# Designing a nanobody against a YCII-related domain-containing protein

Target sequence: MTVFAVEYVYAANSTETRNEVRPAHREWTGSLAQDGVIVASGPYGDGAGALLIFAASDEAALNSILKQDPFAAAGVIAGTRITEWSPVTGMLAGLAA

Starting nanobody, numbered sequentially like the target: DVQLVESGGGLVQAGGSLRLSCAASGFTISDYITYWGRQAPGKGREWVSGILADDGTTAYASSVKGRFTISRDNAKNTLYLQMNNLKPEDTALYYCVKVDGYLGNYGVRGEYFAYWGQGTQVTVSS

This is the structural model for those sequences.
Amino acid sequence: MTVFAVEYVYAANSTETRNEVRPAHREWTGSLAQDGVIVASGPYGDGAGALLIFAASDEAALNSILKQDPFAAAGVIAGTRITEWSPVTGMLAGLAA
Amino acid sequence: DVQLVESGGGLVQAGGSLRLSCAASGFTISDYITYWGRQAPGKGREWVSGILADDGTTAYASSVKGRFTISRDNAKNTLYLQMNNLKPEDTALYYCVKVDGYLGNYGVRGEYFAYWGQGTQVTVSS
């Protein structure tokens, strides 16, 4: 199992649409958290993006999961960065082992 | 000129089915993210289902998953919403949306622009 940091950059002027879609988005993240696929997720404090920590077999599997995000299907994500992440310190230390 | 014209709404009994159409002009429907939203009387807008531009991946709100199916017909440049097993809580104005301005690159901010139609009314009686 590999751990990925996924960063969203939200599209400018998308706040109203994101508010409309957020209930569906949170159902999606909540279901994935119950399944152990999302370790943690939440918006950045400035409202311009989000950090999501995923456990997936590889980046291709992760991309398939991300396409199911209601935010993606509503077109409010302007950019996504996917980075393999190996936490070594803190409460999540050794998660990728 | 971008235009989205919804049709197929109407009055239907609970348990029934309707198929909504959204005829698109001024753009090629498969090149853009498109989605259905709805607004019940006195309530805010609710996202229902969307379809991605590239490979046509679909996503659904949990309240409609398993009952509604989004699709598109590229030859007719039309988005569809097949609605089965309708419930009174599905009563709403249904509208389609075209999303413009998406950029996939990290660090480059795309602007969100949306075009929507006037909507088609769906009324589900018990």

All structures and outcomes here are computed predictions, not laboratory measurements.

## 1. I33→V/G104→S/N105→R/Y112→L

The binder's Y112, in CDR3, lies against target A11, S14, T17, G75 and V76, hydrogen-bonding to T17 and, backbone to backbone, A12. CDR1's I33 touches target A73 and G75, while G104 and N105 lack steady contacts. What happens when all four change?

Result: The mutant is expected to be a far weaker binder. It has no reliable pose, so contacts cannot explain why. The starting nanobody remains the working design.

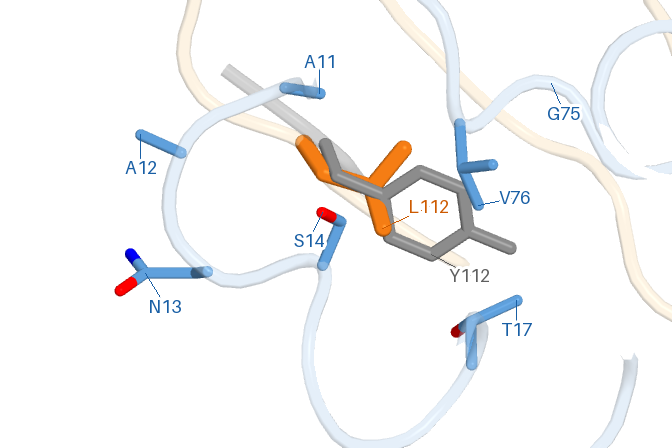
Y112→L near target A11–S14, T17, G75 and V76, with the old side chain gray, the new orange and the target blue. In every panel, a dashed line is a polar contact in that particular model; a bond that most other predictions lack is treated as absent in the text.

## 2. I33→N/A59→E/Y102→L/V108→W

CDR2's A59 touches target Q68; in CDR3, Y102 rests on target A78 and V108 grazes it. What if these change and I33 turns polar?

Result: A much weaker binder is expected. With its placement uncertain, no single change can be blamed.

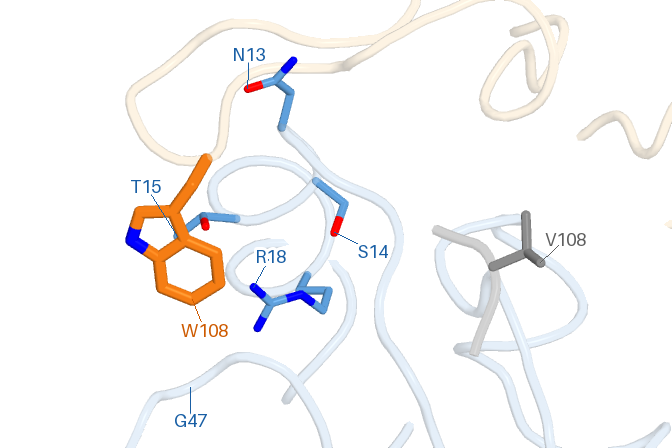
V108→W, overlaid on the earlier pose, with target N13, S14, T15, R18 and G47.

## 3. T34→W/Y102→W

CDR1's T34 brushes target A73, and Y102 meets target A78. How does tryptophan fare at both?

Result: This is expected to be a far weaker binder, with no dependable pose. Added bulk may disturb the loops.

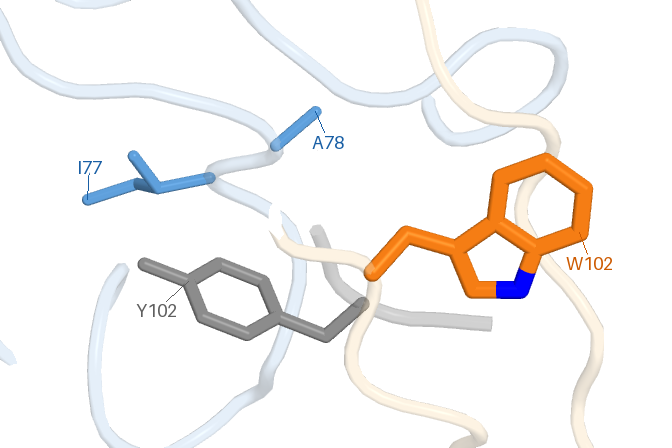
Y102→W beside target I77 and A78.

## 4. I33→Y/Y35→L/G50→L/Y112→M

CDR1's I33 and Y35 cover target A73–G75, while CDR2's G50 skims A73. What if all three change as methionine takes Y112's place by target T17 and V76?

Result: The prediction is a much weaker binder, without a trustworthy pose to show why.

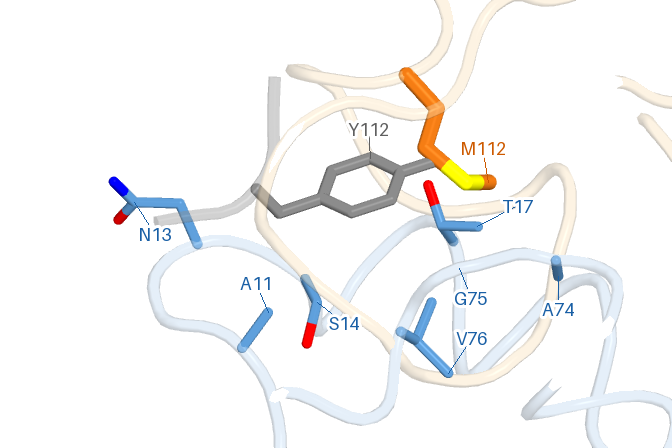
Y112→M, overlaid on the earlier pose, with target A11, N13, S14, T17 and A74–V76.

## 5. L52→I/D55→H

In CDR2, L52 leans on target K67 and A73, and D55 forms a salt bridge with that lysine. Can isoleucine and histidine stand in?

Result: A far weaker binder is expected. Its pose is unresolved, though losing the negative charge may contribute.

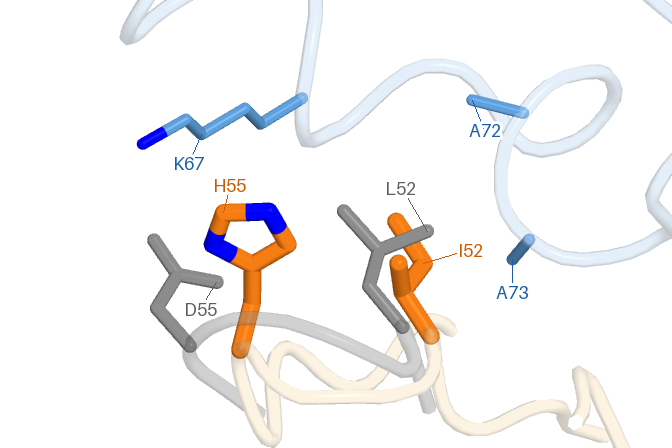
L52→I/D55→H with target K67, A72 and A73.

## 6. T57→V/Y112→R

CDR2's T57 touches target K67, and Y112 sits between target T17 and V76. What do valine and arginine do here?

Result: The mutant is expected to bind far more weakly. The pose shifts, and V57 keeps its contact while R112 finds no steady partner. A charge probably suits this largely nonpolar niche poorly.

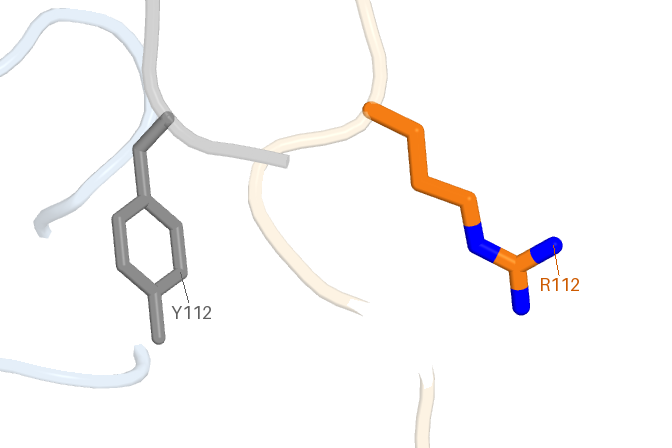
Y112→R, with the old binder overlaid on the new pose and no target residue near enough to draw.

## 7. D55→Q/V99→E/L103→W

D55 pairs with target K67; in CDR3, V99 touches target G75 and L103 has no steady partner. What follows from moving the negative charge to 99 and enlarging 103?

Result: Much weaker binding is predicted, with no settled pose. A lost salt bridge or a buried glutamate could be responsible.

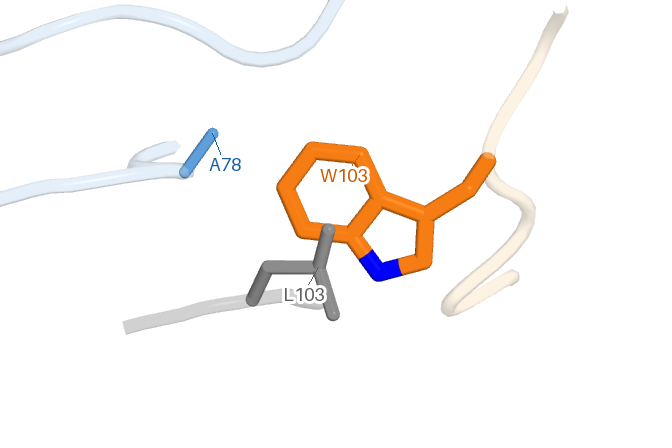
L103→W, overlaid on the earlier pose, with target A78.

## 8. S30→G/I33→V/L103→G/G104→S

Of these CDR1 and CDR3 residues, only I33 steadily touches the target, at A73 and G75. How much do they matter?

Result: Binding is expected to be about the same, and the working design stays. V33 spans target A73–G75, while binder T58 loses its backbone hydrogen bond to target Q68. Since I33→V/G104→S is tolerated here, suspicion in mutant 1 falls on N105→R or Y112→L.

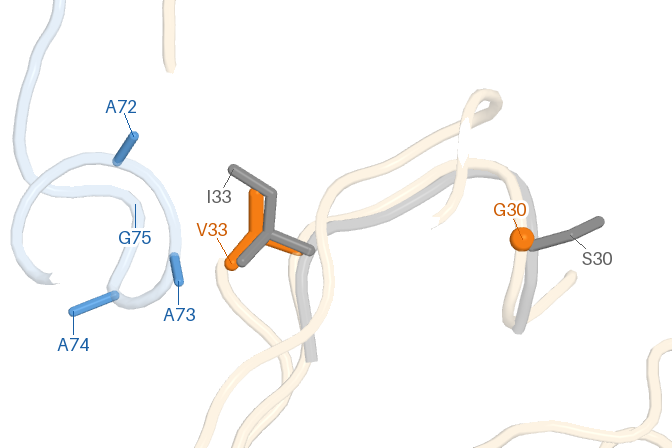
I33→V/S30→G with target A72–G75.

## 9. Y102→H/G104→A/E111→G/Y112→F

Y102 touches target A78, E111 touches target A12, and G104 is free. What if they change while Y112, hydrogen-bonded to target T17, sheds its hydroxyl?

Result: A comparable binder is expected, and nothing is carried forward. F112 keeps the backbone bond and most of the packing, so the lost bond to target T17 looks dispensable.

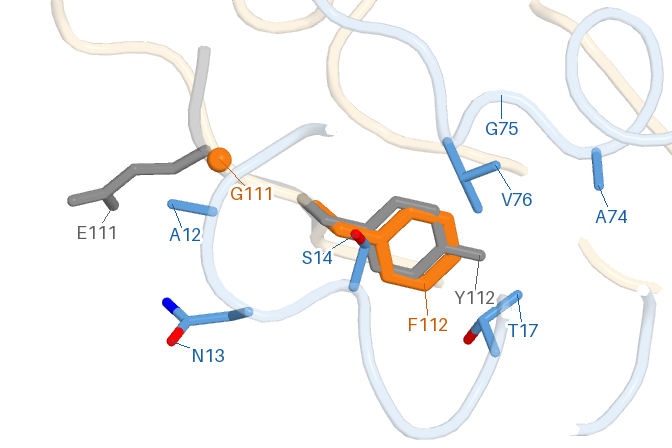
Y112→F/E111→G with target A12–S14, T17 and A74–V76.

## 10. Y102→E/L103→G/Y112→V

Y102 lies on target A78, and Y112 reaches target T17 and V76. What if both rings go, along with L103's unengaged side chain?

Result: This is expected to be a much weaker binder. E102 has no steady contact, and V112 manages only target A11 and a backbone bond to N13. Valine seems too short for the niche.

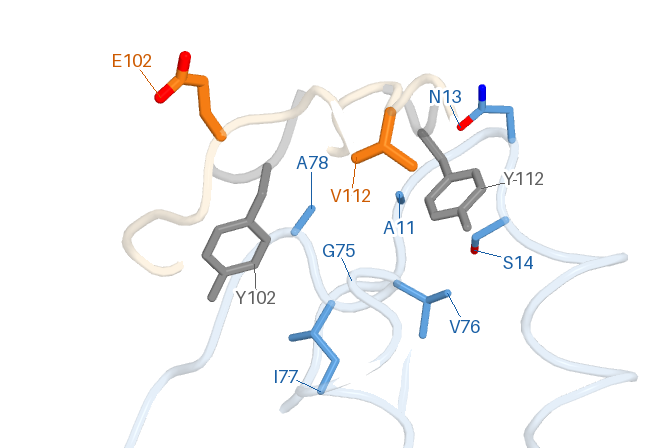
Y112→V/Y102→E with target A11, N13, S14 and G75–A78.

## 11. L52→Y/Y112→M

L52 touches target K67 and A73, while Y112 occupies its niche by target T17. What if one gains a ring and the other loses it?

Result: The mutant is expected to be a stronger binder and becomes the working design. Y52 hydrogen-bonds to the backbone of target K67 and A73, which leucine's side chain cannot, and also touches A72. Flexible M112 keeps most of tyrosine's packing. The new bonds plausibly explain the gain, though neither change is isolated.

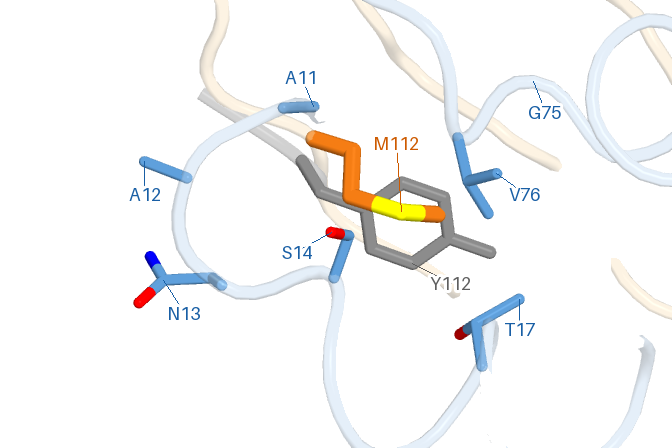
Y112→M with target A11–S14, T17, G75 and V76.

## 12. Y52→L/L103→F/M112→Y/F113→S

Y52 bonds to the target backbone and M112 fills the niche. What if both revert, alongside changes to the unengaged L103 and to F113, which grazes target N13?

Result: A weaker binder is expected. F103 gains target G75, I77 and A78, apparently too little to offset losses that include Y52's hydrogen bonds.

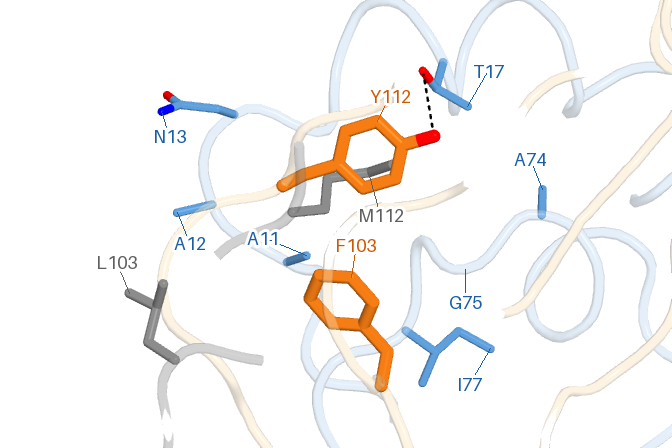
M112→Y/L103→F with target A11–N13, T17, A74, G75 and I77.

## 13. Y52→L/A114→P

Y52 holds target K67, A72 and A73; CDR3's A114 has no steady contact. How do leucine and proline fare with M112 retained?

Result: Predicted binding is weaker. L52 keeps the packing without the hydrogen bonds, again suggesting that they matter, though proline may also alter the loop.

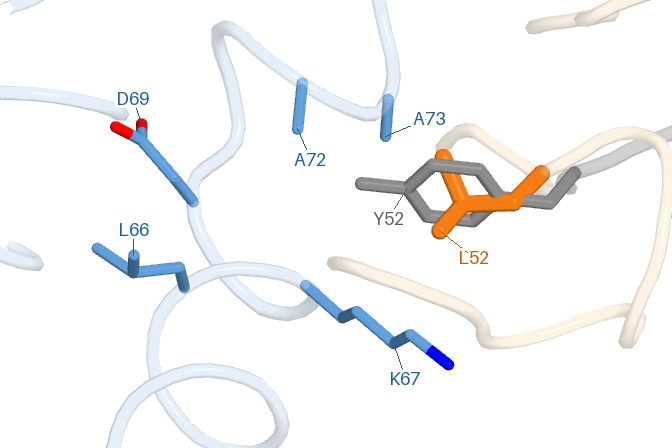
Y52→L with target L66, K67, D69, A72 and A73.

## 14. G101→Y/V108→Y/A114→K

None of these CDR3 residues steadily touches the target. What do larger side chains bring?

Result: A stronger binder is expected, and this becomes the working design. Y101 hydrogen-bonds to target G75's backbone, while K114 bonds to target T17 and forms a salt bridge with E20. Y108 stays unengaged. The longer polar side chains probably help by reaching partners that glycine and alanine cannot.

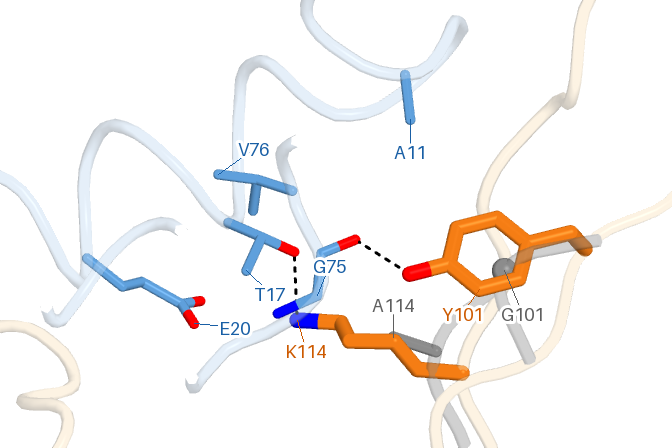
A114→K/G101→Y with target A11, T17, E20, G75 and V76.

## 15. T57→V/Y102→N/N105→S/Y106→T

T57 touches target K67, while the three CDR3 residues now lack steady contacts. What if 57 turns nonpolar and the others shrink?

Result: The mutant is expected to be a stronger binder, and all four changes join the working design. V57 still touches target K67, and the unchanged Y108 settles onto target A78. The loop may sit better, but the changed residues' own contacts do not explain the gain.

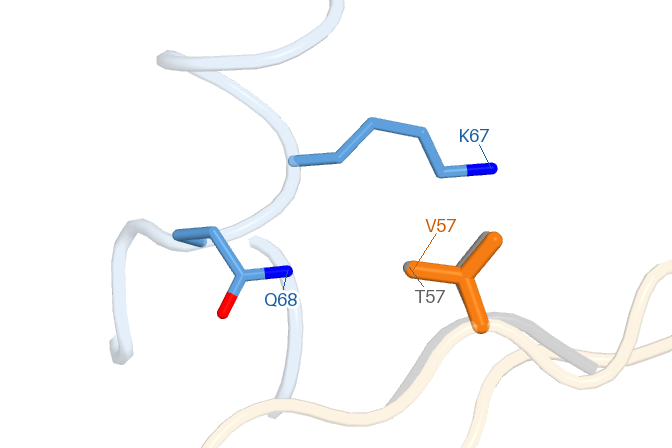
T57→V with target K67 and Q68.

## 16. M112→T/K114→L

M112 nestles against target S14, T17 and V76, and K114 engages target T17 and E20. Can threonine and leucine do these jobs?

Result: A far weaker binder is expected. T112 keeps only a backbone bond to target N13, L114 cannot form the salt bridge, and binder R109 loses its bonds to target I77 and A78. Reach and charge may both matter.

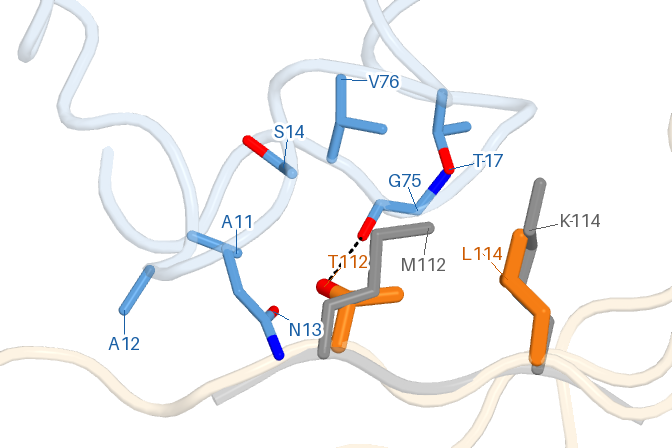
M112→T/K114→L with target A11–S14, T17, G75 and V76.

## 17. Y52→L/Y108→E/M112→Y/K114→A

Y108 covers target V9, A78 and G79. What if it turns acidic while Y52, M112 and K114, facing target K67, V76 and E20 respectively, revert?

Result: Binding is expected to be much weaker. Y112 refills its niche, but E108 and A114 lack steady contacts and L52 keeps only target K67. Those losses probably add up.

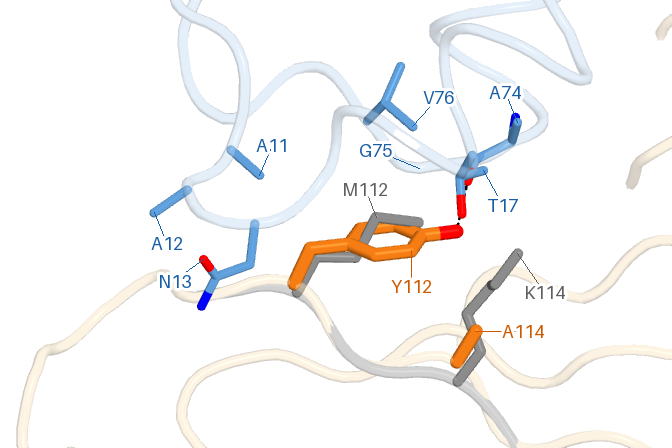
M112→Y/K114→A with target A11–N13, T17 and A74–V76.

## 18. A59→L/Y108→R

A59 touches target Q68, and Y108 lies across target V9, A78 and G79. What about leucine and arginine?

Result: This is expected to be a weaker binder. L59 adds target A73, but binder W47 loses it, and R108 makes no steady contact. Leucine may crowd its neighbors, and the nonpolar patch likely prefers a ring to a charge.

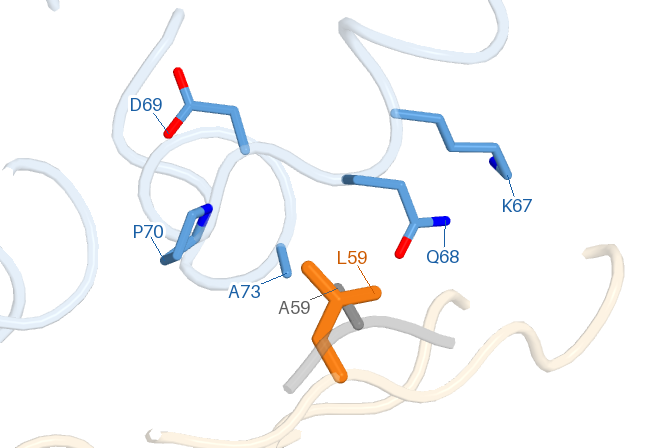
A59→L with target K67–P70 and A73.

## What the target wants

Mutant 15 is the best overall and is expected to be a far stronger binder than the start. It carries L52→Y/T57→V/G101→Y/Y102→N/N105→S/Y106→T/V108→Y/Y112→M/A114→K.

Final sequence: DVQLVESGGGLVQAGGSLRLSCAASGFTISDYITYWGRQAPGKGREWVSGIYADDGVTAYASSVKGRFTISRDNAKNTLYLQMNNLKPEDTALYYCVKVDYNLGSTGYRGEMFKYWGQGTQVTVSS

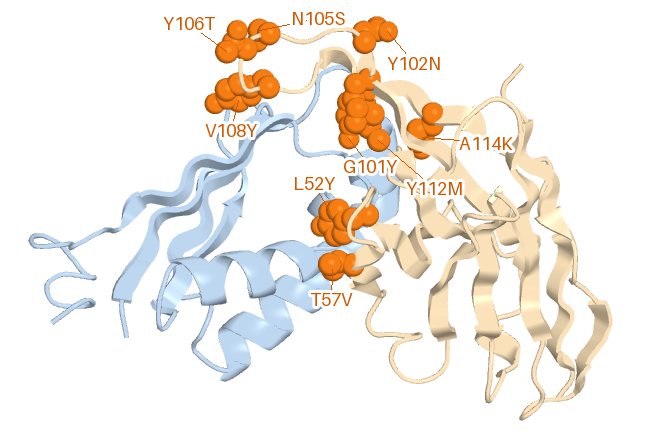
The final complex, target pale blue and binder pale orange, with side chains that differ from the start as orange spheres.

The predictions favor tyrosines at binder positions 52 and 101 to hydrogen-bond to the target backbone, a ring at 108 over target V9, A78 and G79, and lysine at 114 facing target E20. Position 112 suits a long or aromatic uncharged side chain: methionine, tyrosine or phenylalanine. Framework W47 on target V21, A24 and P70, and D55 paired with target K67, persist from the start.

Because changes come in groups, these preferences are inferences. The predictions argue against short, branched or charged side chains at 112, charge at 108, a return to leucine at 52, and removing the charges at 55 and 114.